# Editing a helical minibinder against a DUF1566 domain-containing protein

The target, a DUF1566 domain-containing protein from Burkholderiales: MTEEAIVAQGAPEAKAQFLAQILREGELYAGLLLGKNGAPDIHLVLLPAKAEKLTWDQAKKFAADAGGELPTRREQSLLFANLKDEFEPYWHWSGEQHASYPSNAWGQYFYDGDQVYSHKSNEGRVRVVRRLIIQ

The starting minibinder, 71 residues long: DEEETEEIEEEMEELREMLKAVKAIIEAIAEIAENGDASEEEQEELEELMEILQSIQDDLRIEMFELDEEI

Computed backbone of the complex, before any changes:
């Protein structure tokens, strides 16, 4: 057995064991997000909870009640890349308020991954994430 | 059906151009709102217009998705 074959056989088993340890029922692994500006790297996990037709404040509360948070825009990009099929193609809230236009918050269309901001009183879809810090 | 596909793709391009225009107007309104020169009444009108434009953007995105599913 070559060293390449041995490494290839070990990697899938290690990944499966890792995911079994970290995922709860109904959760999906979204991937690794590298930290920026001194922040730690994280594993991103998508929770099964979902909602529709919520304002931004309602979406934040829904996410907290479900045991997680709204994703950041970087996290929505990762979700689009890895788990697009788990989302309806419509617009979903992120947890990011617009920095210079605070009546609005950011979100993402999962059809094409485009990120736009919307007035906080508008309604959007909600998915929830949690983060596992890598030390 | 290649002719039907070409017609759908042409309609998609028209939708992309409309979306581009709507997004540009949204950005312009956001810049006006950020400058702080608007009266309280003008700020309310800008927010109402912004909500209308964002609804149009959403409708365009839904239409684009539905059309793309036909290809």
């Amino acid at each position: 057995m070559t060293e390449e074959a041995i490494v290839a056989q070990g990697a899938p088993e290690a990944k499966a064991q890792f995911l079994a340890q970290i995922l709860r029922e109904g959760e999906l692994y979204a991937g690794l997000l590298l930290g920026k500006n001194g922040a730690p790297d994280i594993h991103l996990v998508l929770l099964p909870a979902k909602a529709e037709k919520l304002t931004w404040d309602q979406a934040k509360k829904f996410a907290a009640d479900a045991g997680g948070e709204l994703p950041t825009r970087r996290e929505q990009s990762l979700l689009f890349a890895n788990l697009k099929d788990e989302f309806e193609p419509y617009w979903h809230w992120s947890g990011e308020q617009h920095a210079s236009y605070p009546s609005n918050a950011w979100g993402q269309y999962f059809y094409d991954g485009d990120q736009v901001y919307s007035h906080k009183s508008n309604e959007g879809r909600v998915r929830v994430v949690r983060r596992l810090i890598i030390q | 059906d290649e002719e039907e596909t070409e017609e759908i793709e042409e309609e998609m391009e028209e939708l992309r151009e409309m979306l581009k225009a709507v997004k540009a107007i949204i950005e312009a309104i956001a810049e006006i709102a950020e400058n702080g020169d608007a009266s309280e009444e003008e700020q309310e009108e800008l927010e109402e217009l912004m909500e209308i434009l964002q609804s149009i953007q959403d409708d365009l995105r839904i239409e684009m998705f539905e059309l793309d599913e036909e290809i």

The site combined strands, bearing Tyr109, Asp114, Tyr117 and His119, with loops bearing Tyr90, Tyr101, Tyr111 and Asp112. Two binder helices lay across this aromatic, polar surface. Helix 1 mainly faced Tyr101 and Tyr117, while helix 2 ran from His119 past Tyr109 to Tyr111. Throughout, residues numbered 89 or higher are the target's, and all others mentioned are the binder's.

All structures and effects on binding described here were computed, and none was measured. Each step edited the best design so far, called the reference, and was judged against it. Edits were carried forward only when they improved on it.

## The aromatic loops and the central strands

Step 1 changed isoleucine 62 to methionine and phenylalanine 65 to tyrosine, and was predicted to be tolerated, without benefit. Met62 still rested on the target's Tyr90 and also reached Tyr109. Tyr65 lay against Pro89 and Tyr111 as phenylalanine had, with no hydrogen bond to the target from its new hydroxyl. The starting design remained the reference.

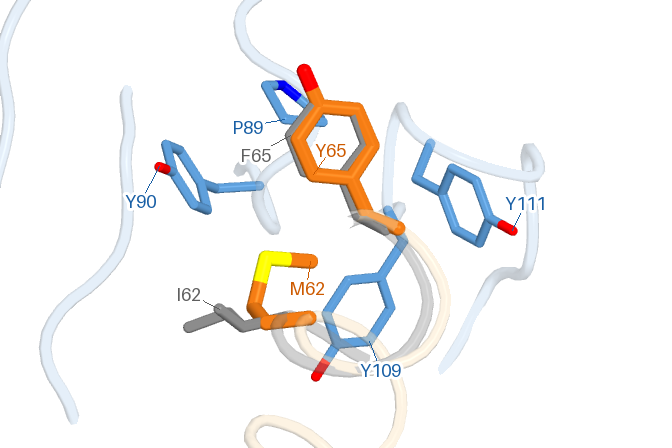
Isoleucine 62 to methionine and phenylalanine 65 to tyrosine, with old side chains gray, new ones orange, and target Pro89, Tyr90, Tyr109 and Tyr111 blue. Throughout, dashed lines are the polar contacts of just the one model drawn; the description keeps to bonds found in a majority of the models.

Step 2, isoleucine 26 to phenylalanine with glutamate 27 to methionine, was predicted to destabilize the complex. Both new residues touched the target's Tyr117, and Phe26 added Ser118, but the hydrogen bond from Glu27 to Tyr117 was gone. The binder's Ala30 and Ala33 lost their contacts while Glu31 and Glu34 gained others, suggesting that helix 1 had shifted.

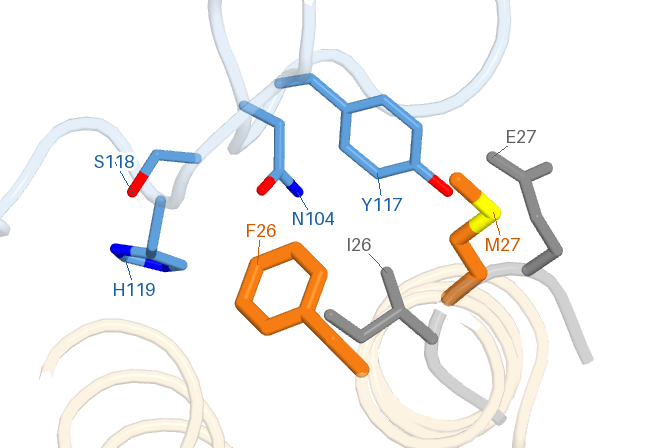
Isoleucine 26 to phenylalanine and glutamate 27 to methionine, near target Tyr117 and Ser118.

In step 3, aspartate 58 to phenylalanine and aspartate 68 to valine were together predicted to be severely damaging. The aspartates had hydrogen-bonded to the target's Tyr109 and Tyr111, respectively, which neither hydrophobic side chain could do. That loss was a plausible cause, but the variant could not be placed reliably on the target.

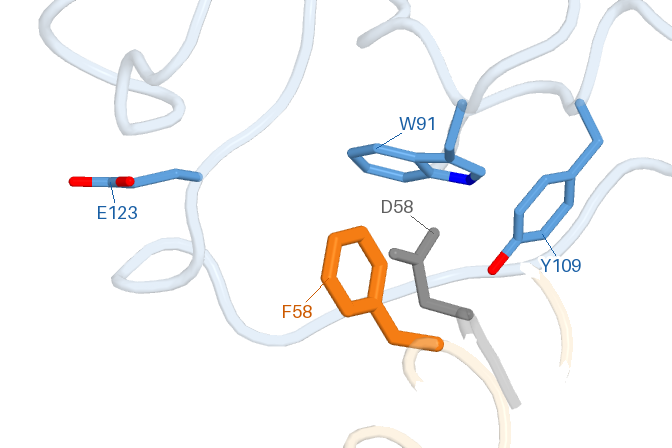
Aspartate 58 to phenylalanine, with target Trp91, Tyr109 and Glu123.

Step 4 took glutamine 54 to histidine and glutamine 57 to tyrosine, and was predicted to destabilize the complex greatly. Gln57 had leaned on Val116, while Gln54 had hydrogen-bonded to Asn104, Asn122 and the target backbone at Tyr117 and His119. No dependable binding geometry emerged, perhaps because the rings could not fit where the flexible amides had.

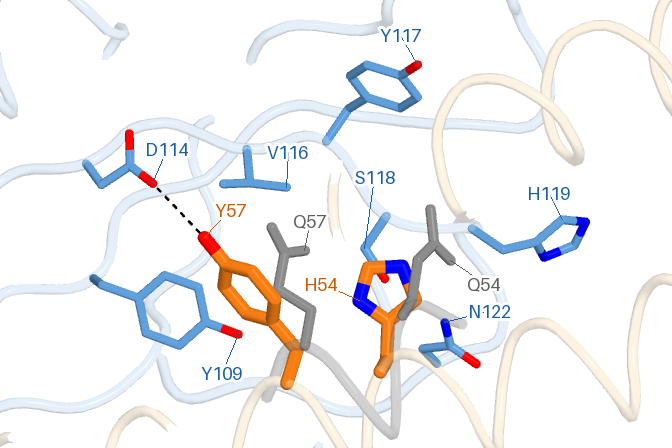
Glutamine 54 to histidine and glutamine 57 to tyrosine, near target Val116, Tyr117, His119 and Asn122.

Step 5 made one edit, lysine 23 to methionine, which was predicted to be highly damaging. Lys23 had formed a salt bridge with the target's Asp114, and without it the binder's position became uncertain. Methionine has a similar shape but no charge, so the positive charge probably mattered.

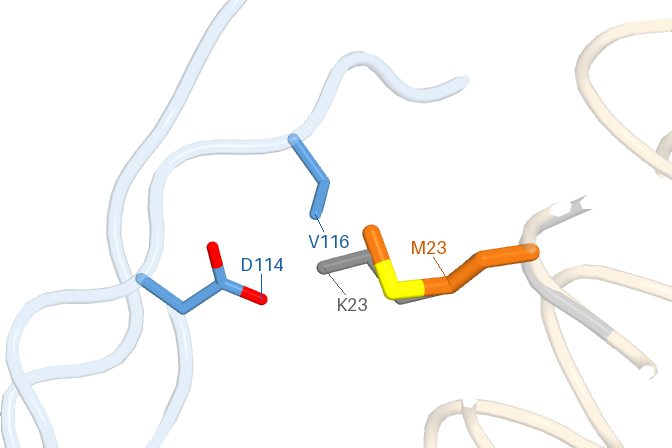
Lysine 23 to methionine, overlaid on the earlier design's pose, with target Asp114 and Val116.

## Along helix 2, from Tyr111 to His119

Step 6, methionine 64 to isoleucine, was predicted to stabilize the complex. Met64 had only grazed the target's Tyr111, and Ile64 made no lasting target contact. Elsewhere, Phe65 gained Tyr90 and Gln57 eased away from Val116. The contacts did not clearly explain the gain, which may have come from a small change in how the helix sat. This design became the reference.

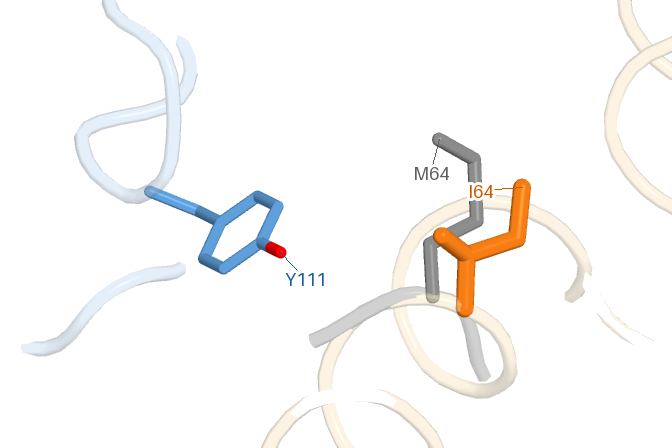
Methionine 64 to isoleucine, beside target Tyr111.

Step 7 paired glutamate 47 to glutamine with glutamine 54 to glutamate, and a large destabilization was predicted. Position 47 lost its hydrogen bond and packing with the target's His119. Glu54 bonded to Ser118 and Asn122 but no longer to Asn104 or the backbone, and the binder's Ile26 and Glu27 let go of Tyr117. A carboxylate cannot donate hydrogen bonds as an amide does, which may explain part of the cost.

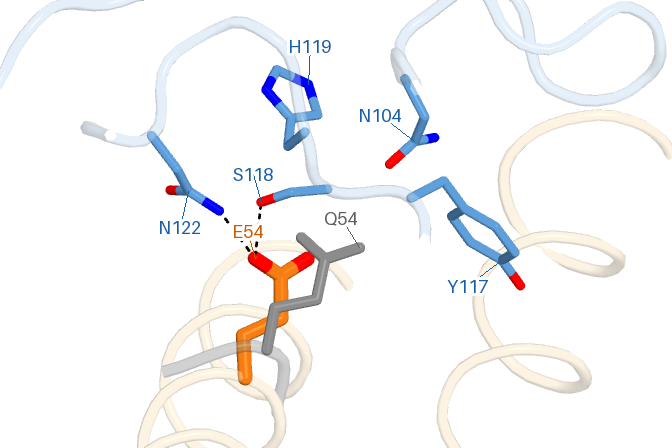
Glutamine 54 to glutamate, among target Asn104, Ser118, His119 and Asn122.

Changing aspartate 58 to histidine in step 8 was predicted to be damaging. His58 kept the hydrogen bond to Tyr109, added one to Ser118 and touched Trp91. On helix 1, however, Lys23 lost its salt bridge to Asp114, and Glu27 and Ala30 lost packing against Tyr117. The new contacts apparently came at the expense of more valuable ones.

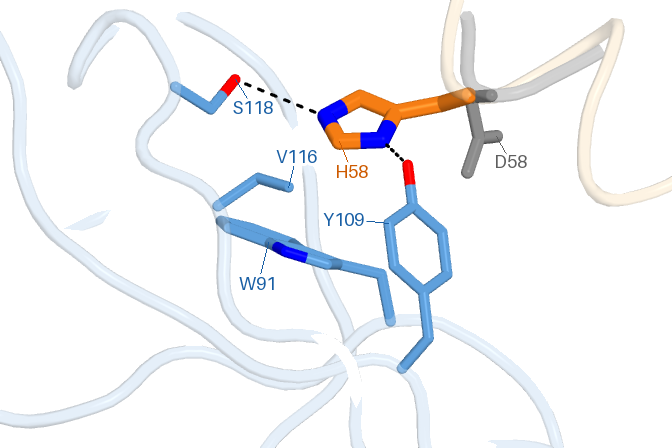
Aspartate 58 to histidine, with target Trp91, Tyr109 and Ser118.

## Around Tyr101, Tyr117 and His119

Step 9 combined glutamate 34 to leucine with glutamate 51 to leucine, and was predicted to be advantageous. Leu34 gave up a hydrogen bond to the target's Ser100 but lay against both Ser100 and Tyr101. Leu51 gave up one to Ser121 and stayed on His119. Nonpolar side chains may have covered these rings at less cost than charged ones, which must shed water to pack.

The gain came even though Ala30 left Tyr117 and Gln54 lost its bond to that residue's backbone. Neither leucine could be credited alone, and both joined Ile64 in the new reference.

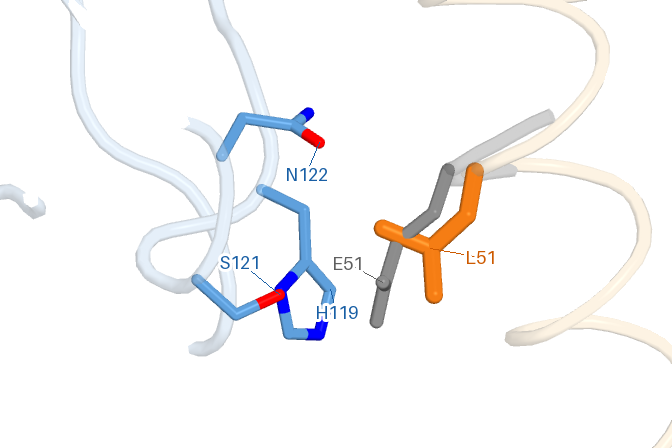
Glutamate 51 to leucine, near target His119, Ser121 and Asn122.

Step 10, isoleucine 26 to threonine, was predicted to destabilize the complex. The smaller, more polar threonine lost hold of the target's Tyr117, and the binder's Arg61 lost its salt bridge to Asp112 and its packing on Asp114. Position 26 seemed to need a hydrophobic group of suitable size to meet the ring.

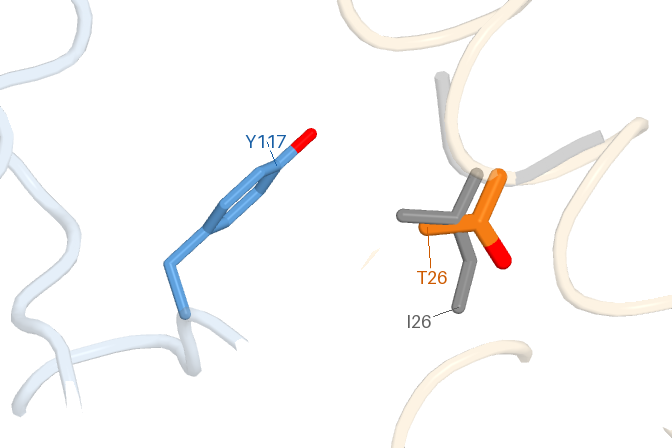
Isoleucine 26 to threonine, beside target Tyr117.

## The acidic patch at Asp112 and Asp114

In step 11, aspartate 58 to glutamate and arginine 61 to methionine were predicted to be tolerated. Glu58 preserved the hydrogen bond to Tyr109, and Met61 still lay on that ring, although the salt bridges to Asp112 and Asp114 disappeared. New packing of Gln57 on Val116 and Ile64 on Tyr111 may have compensated. With no net gain, the reference stood.

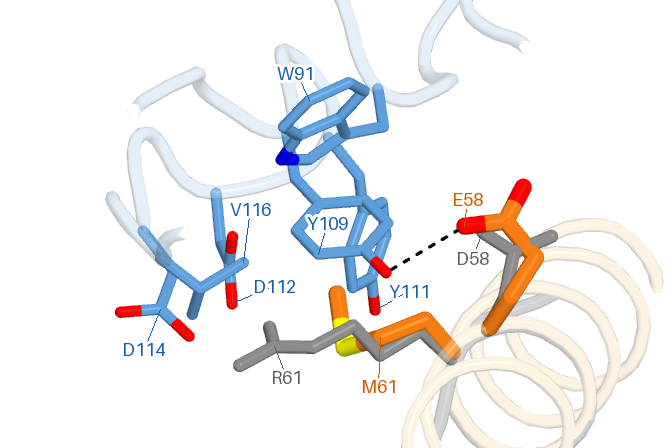
Aspartate 58 to glutamate and arginine 61 to methionine, with target Tyr109, Asp112 and Asp114.

Step 12 changed only arginine 61 to histidine, and predicted stability was essentially unchanged. His61 stayed against Tyr109 and Asp114, with a hydrogen bond to Asp114 replacing the two salt bridges, and Gln54 regained its bond to the Tyr117 backbone. Arginine's salt bridges therefore looked replaceable, but the edit was not kept.

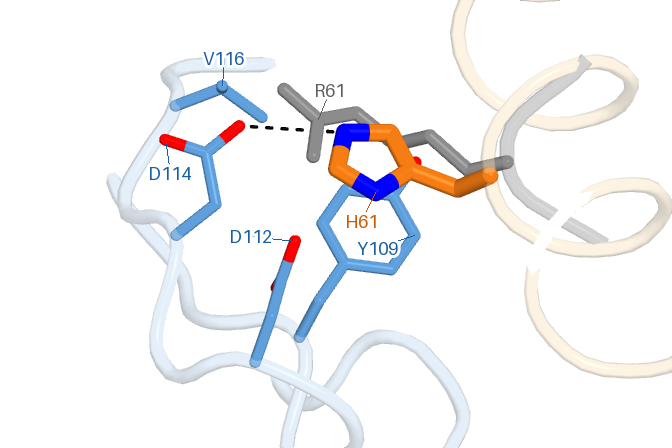
Arginine 61 to histidine, near target Tyr109, Asp112 and Asp114.

Step 13, lysine 23 to arginine with glutamine 57 to methionine, was predicted to be damaging. Arg23 maintained the salt bridge to Asp114, and Met57 settled on Val116, which Gln57 had only brushed. These contacts did not account for the decline.

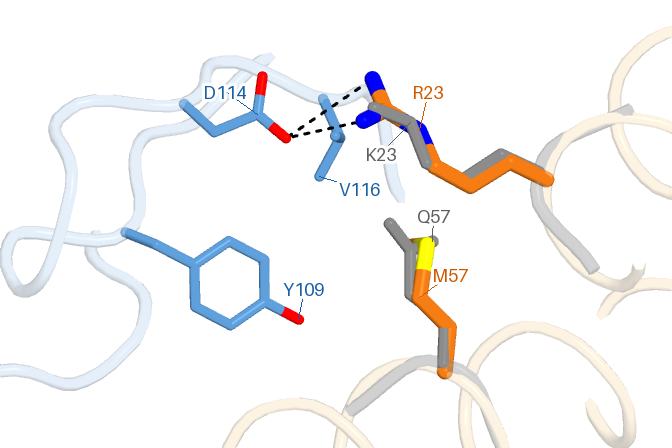
Lysine 23 to arginine and glutamine 57 to methionine, with target Tyr109, Asp114 and Val116.

Step 14 combined lysine 23 to arginine with alanine 30 to arginine, and was predicted to destabilize the complex. The salt bridge again survived, and Arg30 kept Tyr101 while adding packing and a hydrogen bond to Tyr117. No lost contact explained the result. Arg23, shared with the previous step, was a possible cause but was never tested alone.

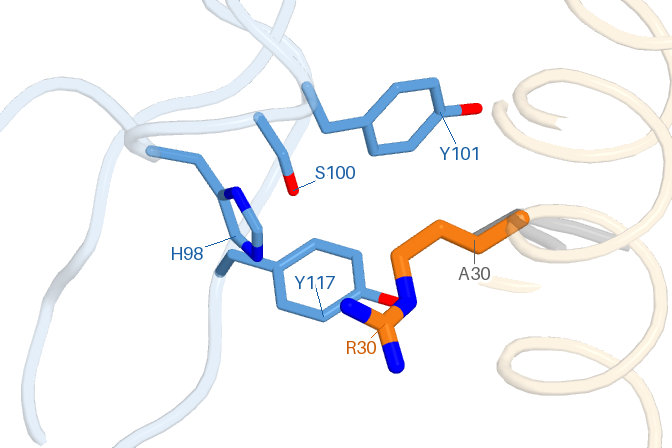
Alanine 30 to arginine, near target Ser100, Tyr101 and Tyr117.

For step 15, leucine 51 to asparagine and arginine 61 to valine, the predicted effect was damaging. Asn51 still touched His119. Val61 retained Tyr109 but neither target aspartate, and Phe65 came off Tyr90. Greater polarity at 51, the short branched side chain at 61, or both could have been responsible.

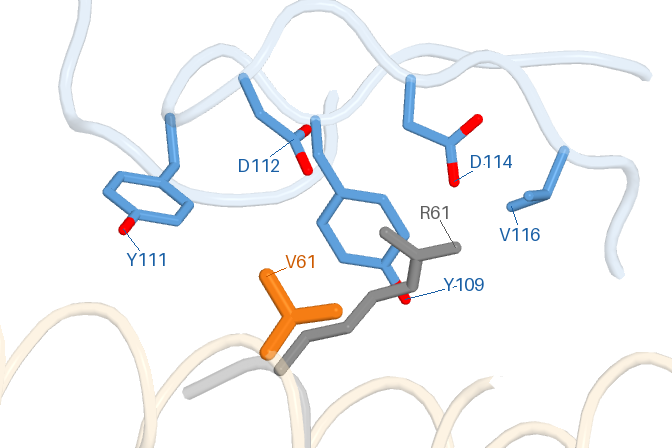
Arginine 61 to valine, with target Tyr109, Tyr111, Asp112 and Asp114.

## The rim and middle of the site

Step 16 changed arginine 16 to tyrosine and glutamate 47 to tryptophan, and was predicted to destabilize the complex strongly. Position 16 only skimmed the target before and after. Trp47 made no stable contact where glutamate had hydrogen-bonded to His119, and the binder's Met50 left Tyr101. As in step 7, losing Glu47 accompanied a large decline, though neither step isolated it.

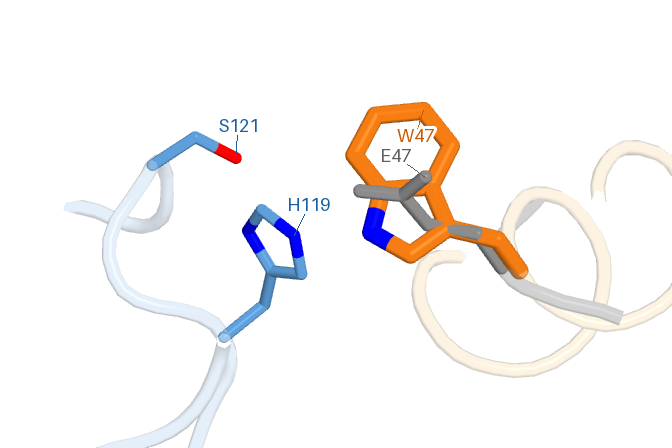
Glutamate 47 to tryptophan, beside target His119 and Ser121.

Step 17, glutamate 27 to phenylalanine with arginine 61 to glycine, was predicted to be very damaging. Phe27 lost the hydrogen bond to Tyr117 and scarcely reached the ring. Gly61 lost every target contact, including the Tyr109 packing that the other replacements had kept. Glycine may also have weakened the helix.

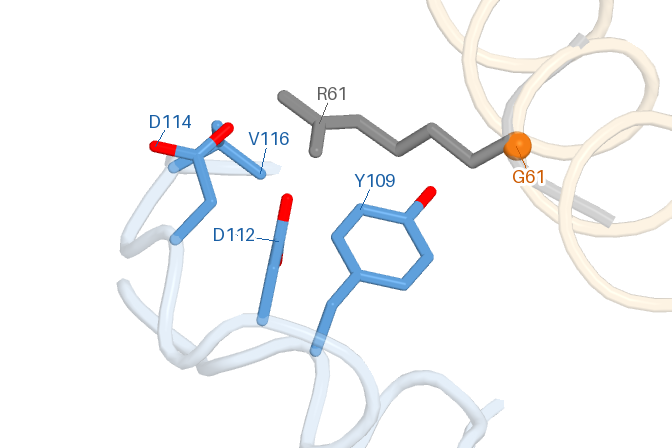
Arginine 61 to glycine, near target Tyr109, Asp112 and Asp114.

In step 18, leucine 51 to methionine and phenylalanine 65 to methionine were predicted to be tolerated. Met51 covered His119, and Met65 met Pro89, Tyr90 and Tyr111, just as their predecessors had. Nonpolar coverage seemed to matter more here than exact shape. The reference was unchanged.

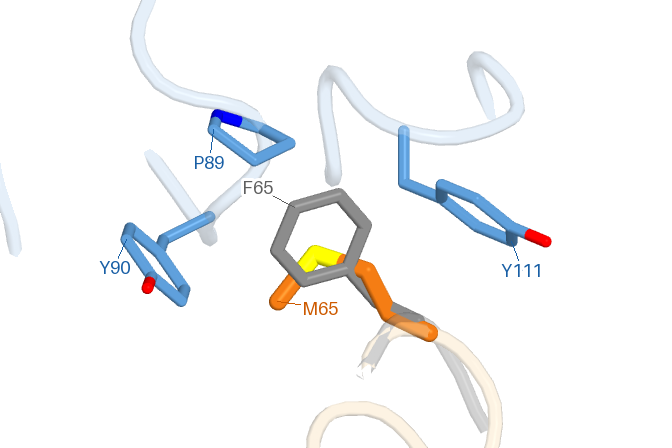
Phenylalanine 65 to methionine, with target Pro89, Tyr90 and Tyr111.

Step 19 changed glutamine 54 to tyrosine, which was predicted to destabilize the complex. Tyr54 kept a hydrogen bond to Asn104 and lay along Tyr117, Ser118 and His119, but lost the bonds to Asn122 and the His119 backbone. Added packing apparently could not replace the amide's polar network.

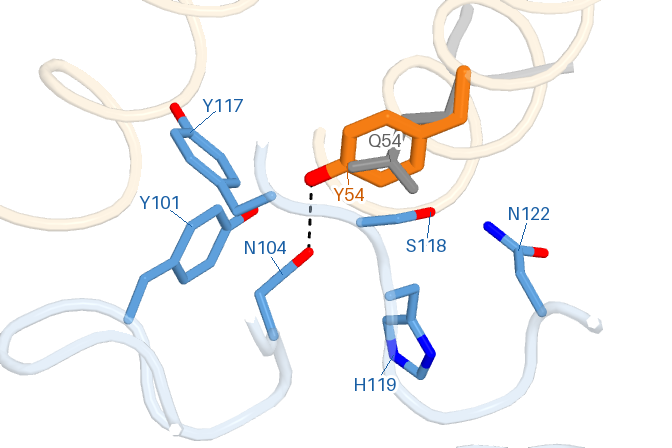
Glutamine 54 to tyrosine, among target Asn104, Tyr117, Ser118, His119 and Asn122.

## The whole interface

The best design was the reference from step 9, carrying glutamate 34 to leucine, glutamate 51 to leucine and methionine 64 to isoleucine. Together, these edits were predicted to be highly advantageous relative to the start.

Its sequence: DEEETEEIEEEMEELREMLKAVKAIIEAIAEIALNGDASEEEQEELEELMLILQSIQDDLRIEIFELDEEI

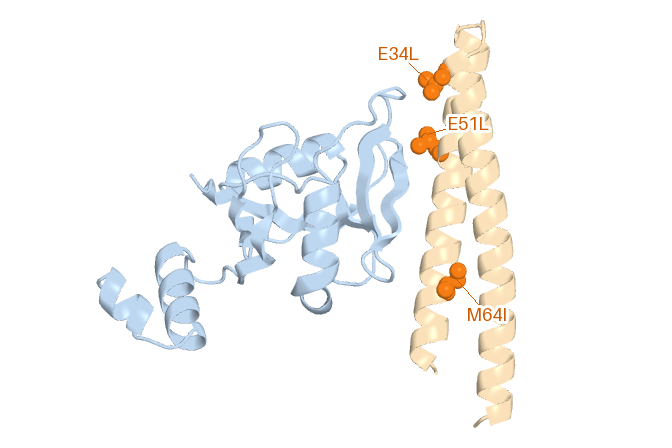
The final complex, with the target pale blue, the binder pale orange and the side chains that differ from the start as orange spheres.

The predictions favored a binder that met this target's polar groups precisely. Single edits supported Lys23 opposite Asp114, Gln54 among Asn104, Asn122 and the His119 backbone, and an acidic residue at 58 bonded to Tyr109. Paired edits suggested, less directly, keeping Glu27 for Tyr117, Glu47 for His119 and Asp68 for Tyr111.

Around those anchors, the predictions favored nonpolar cover for the target's rings: isoleucine at binder position 26 on Tyr117, leucine at 34 on Tyr101, leucine or methionine at 51 on His119, and an aromatic residue or methionine at 65 on Pro89 and Tyr111. Isoleucine was preferred at 64 despite lying off the contact surface. Position 61 accepted arginine, histidine or, alongside Glu58, methionine, each resting on Tyr109.

They disfavored removing the charge at 23, putting rings at 54 or 58, and shrinking 26 to threonine, as well as designs with arginine at 23 or with valine or glycine at 61. Extra contacts were a poor guide to predicted stability, especially when a larger side chain gained them while an existing hydrogen bond or salt bridge was lost.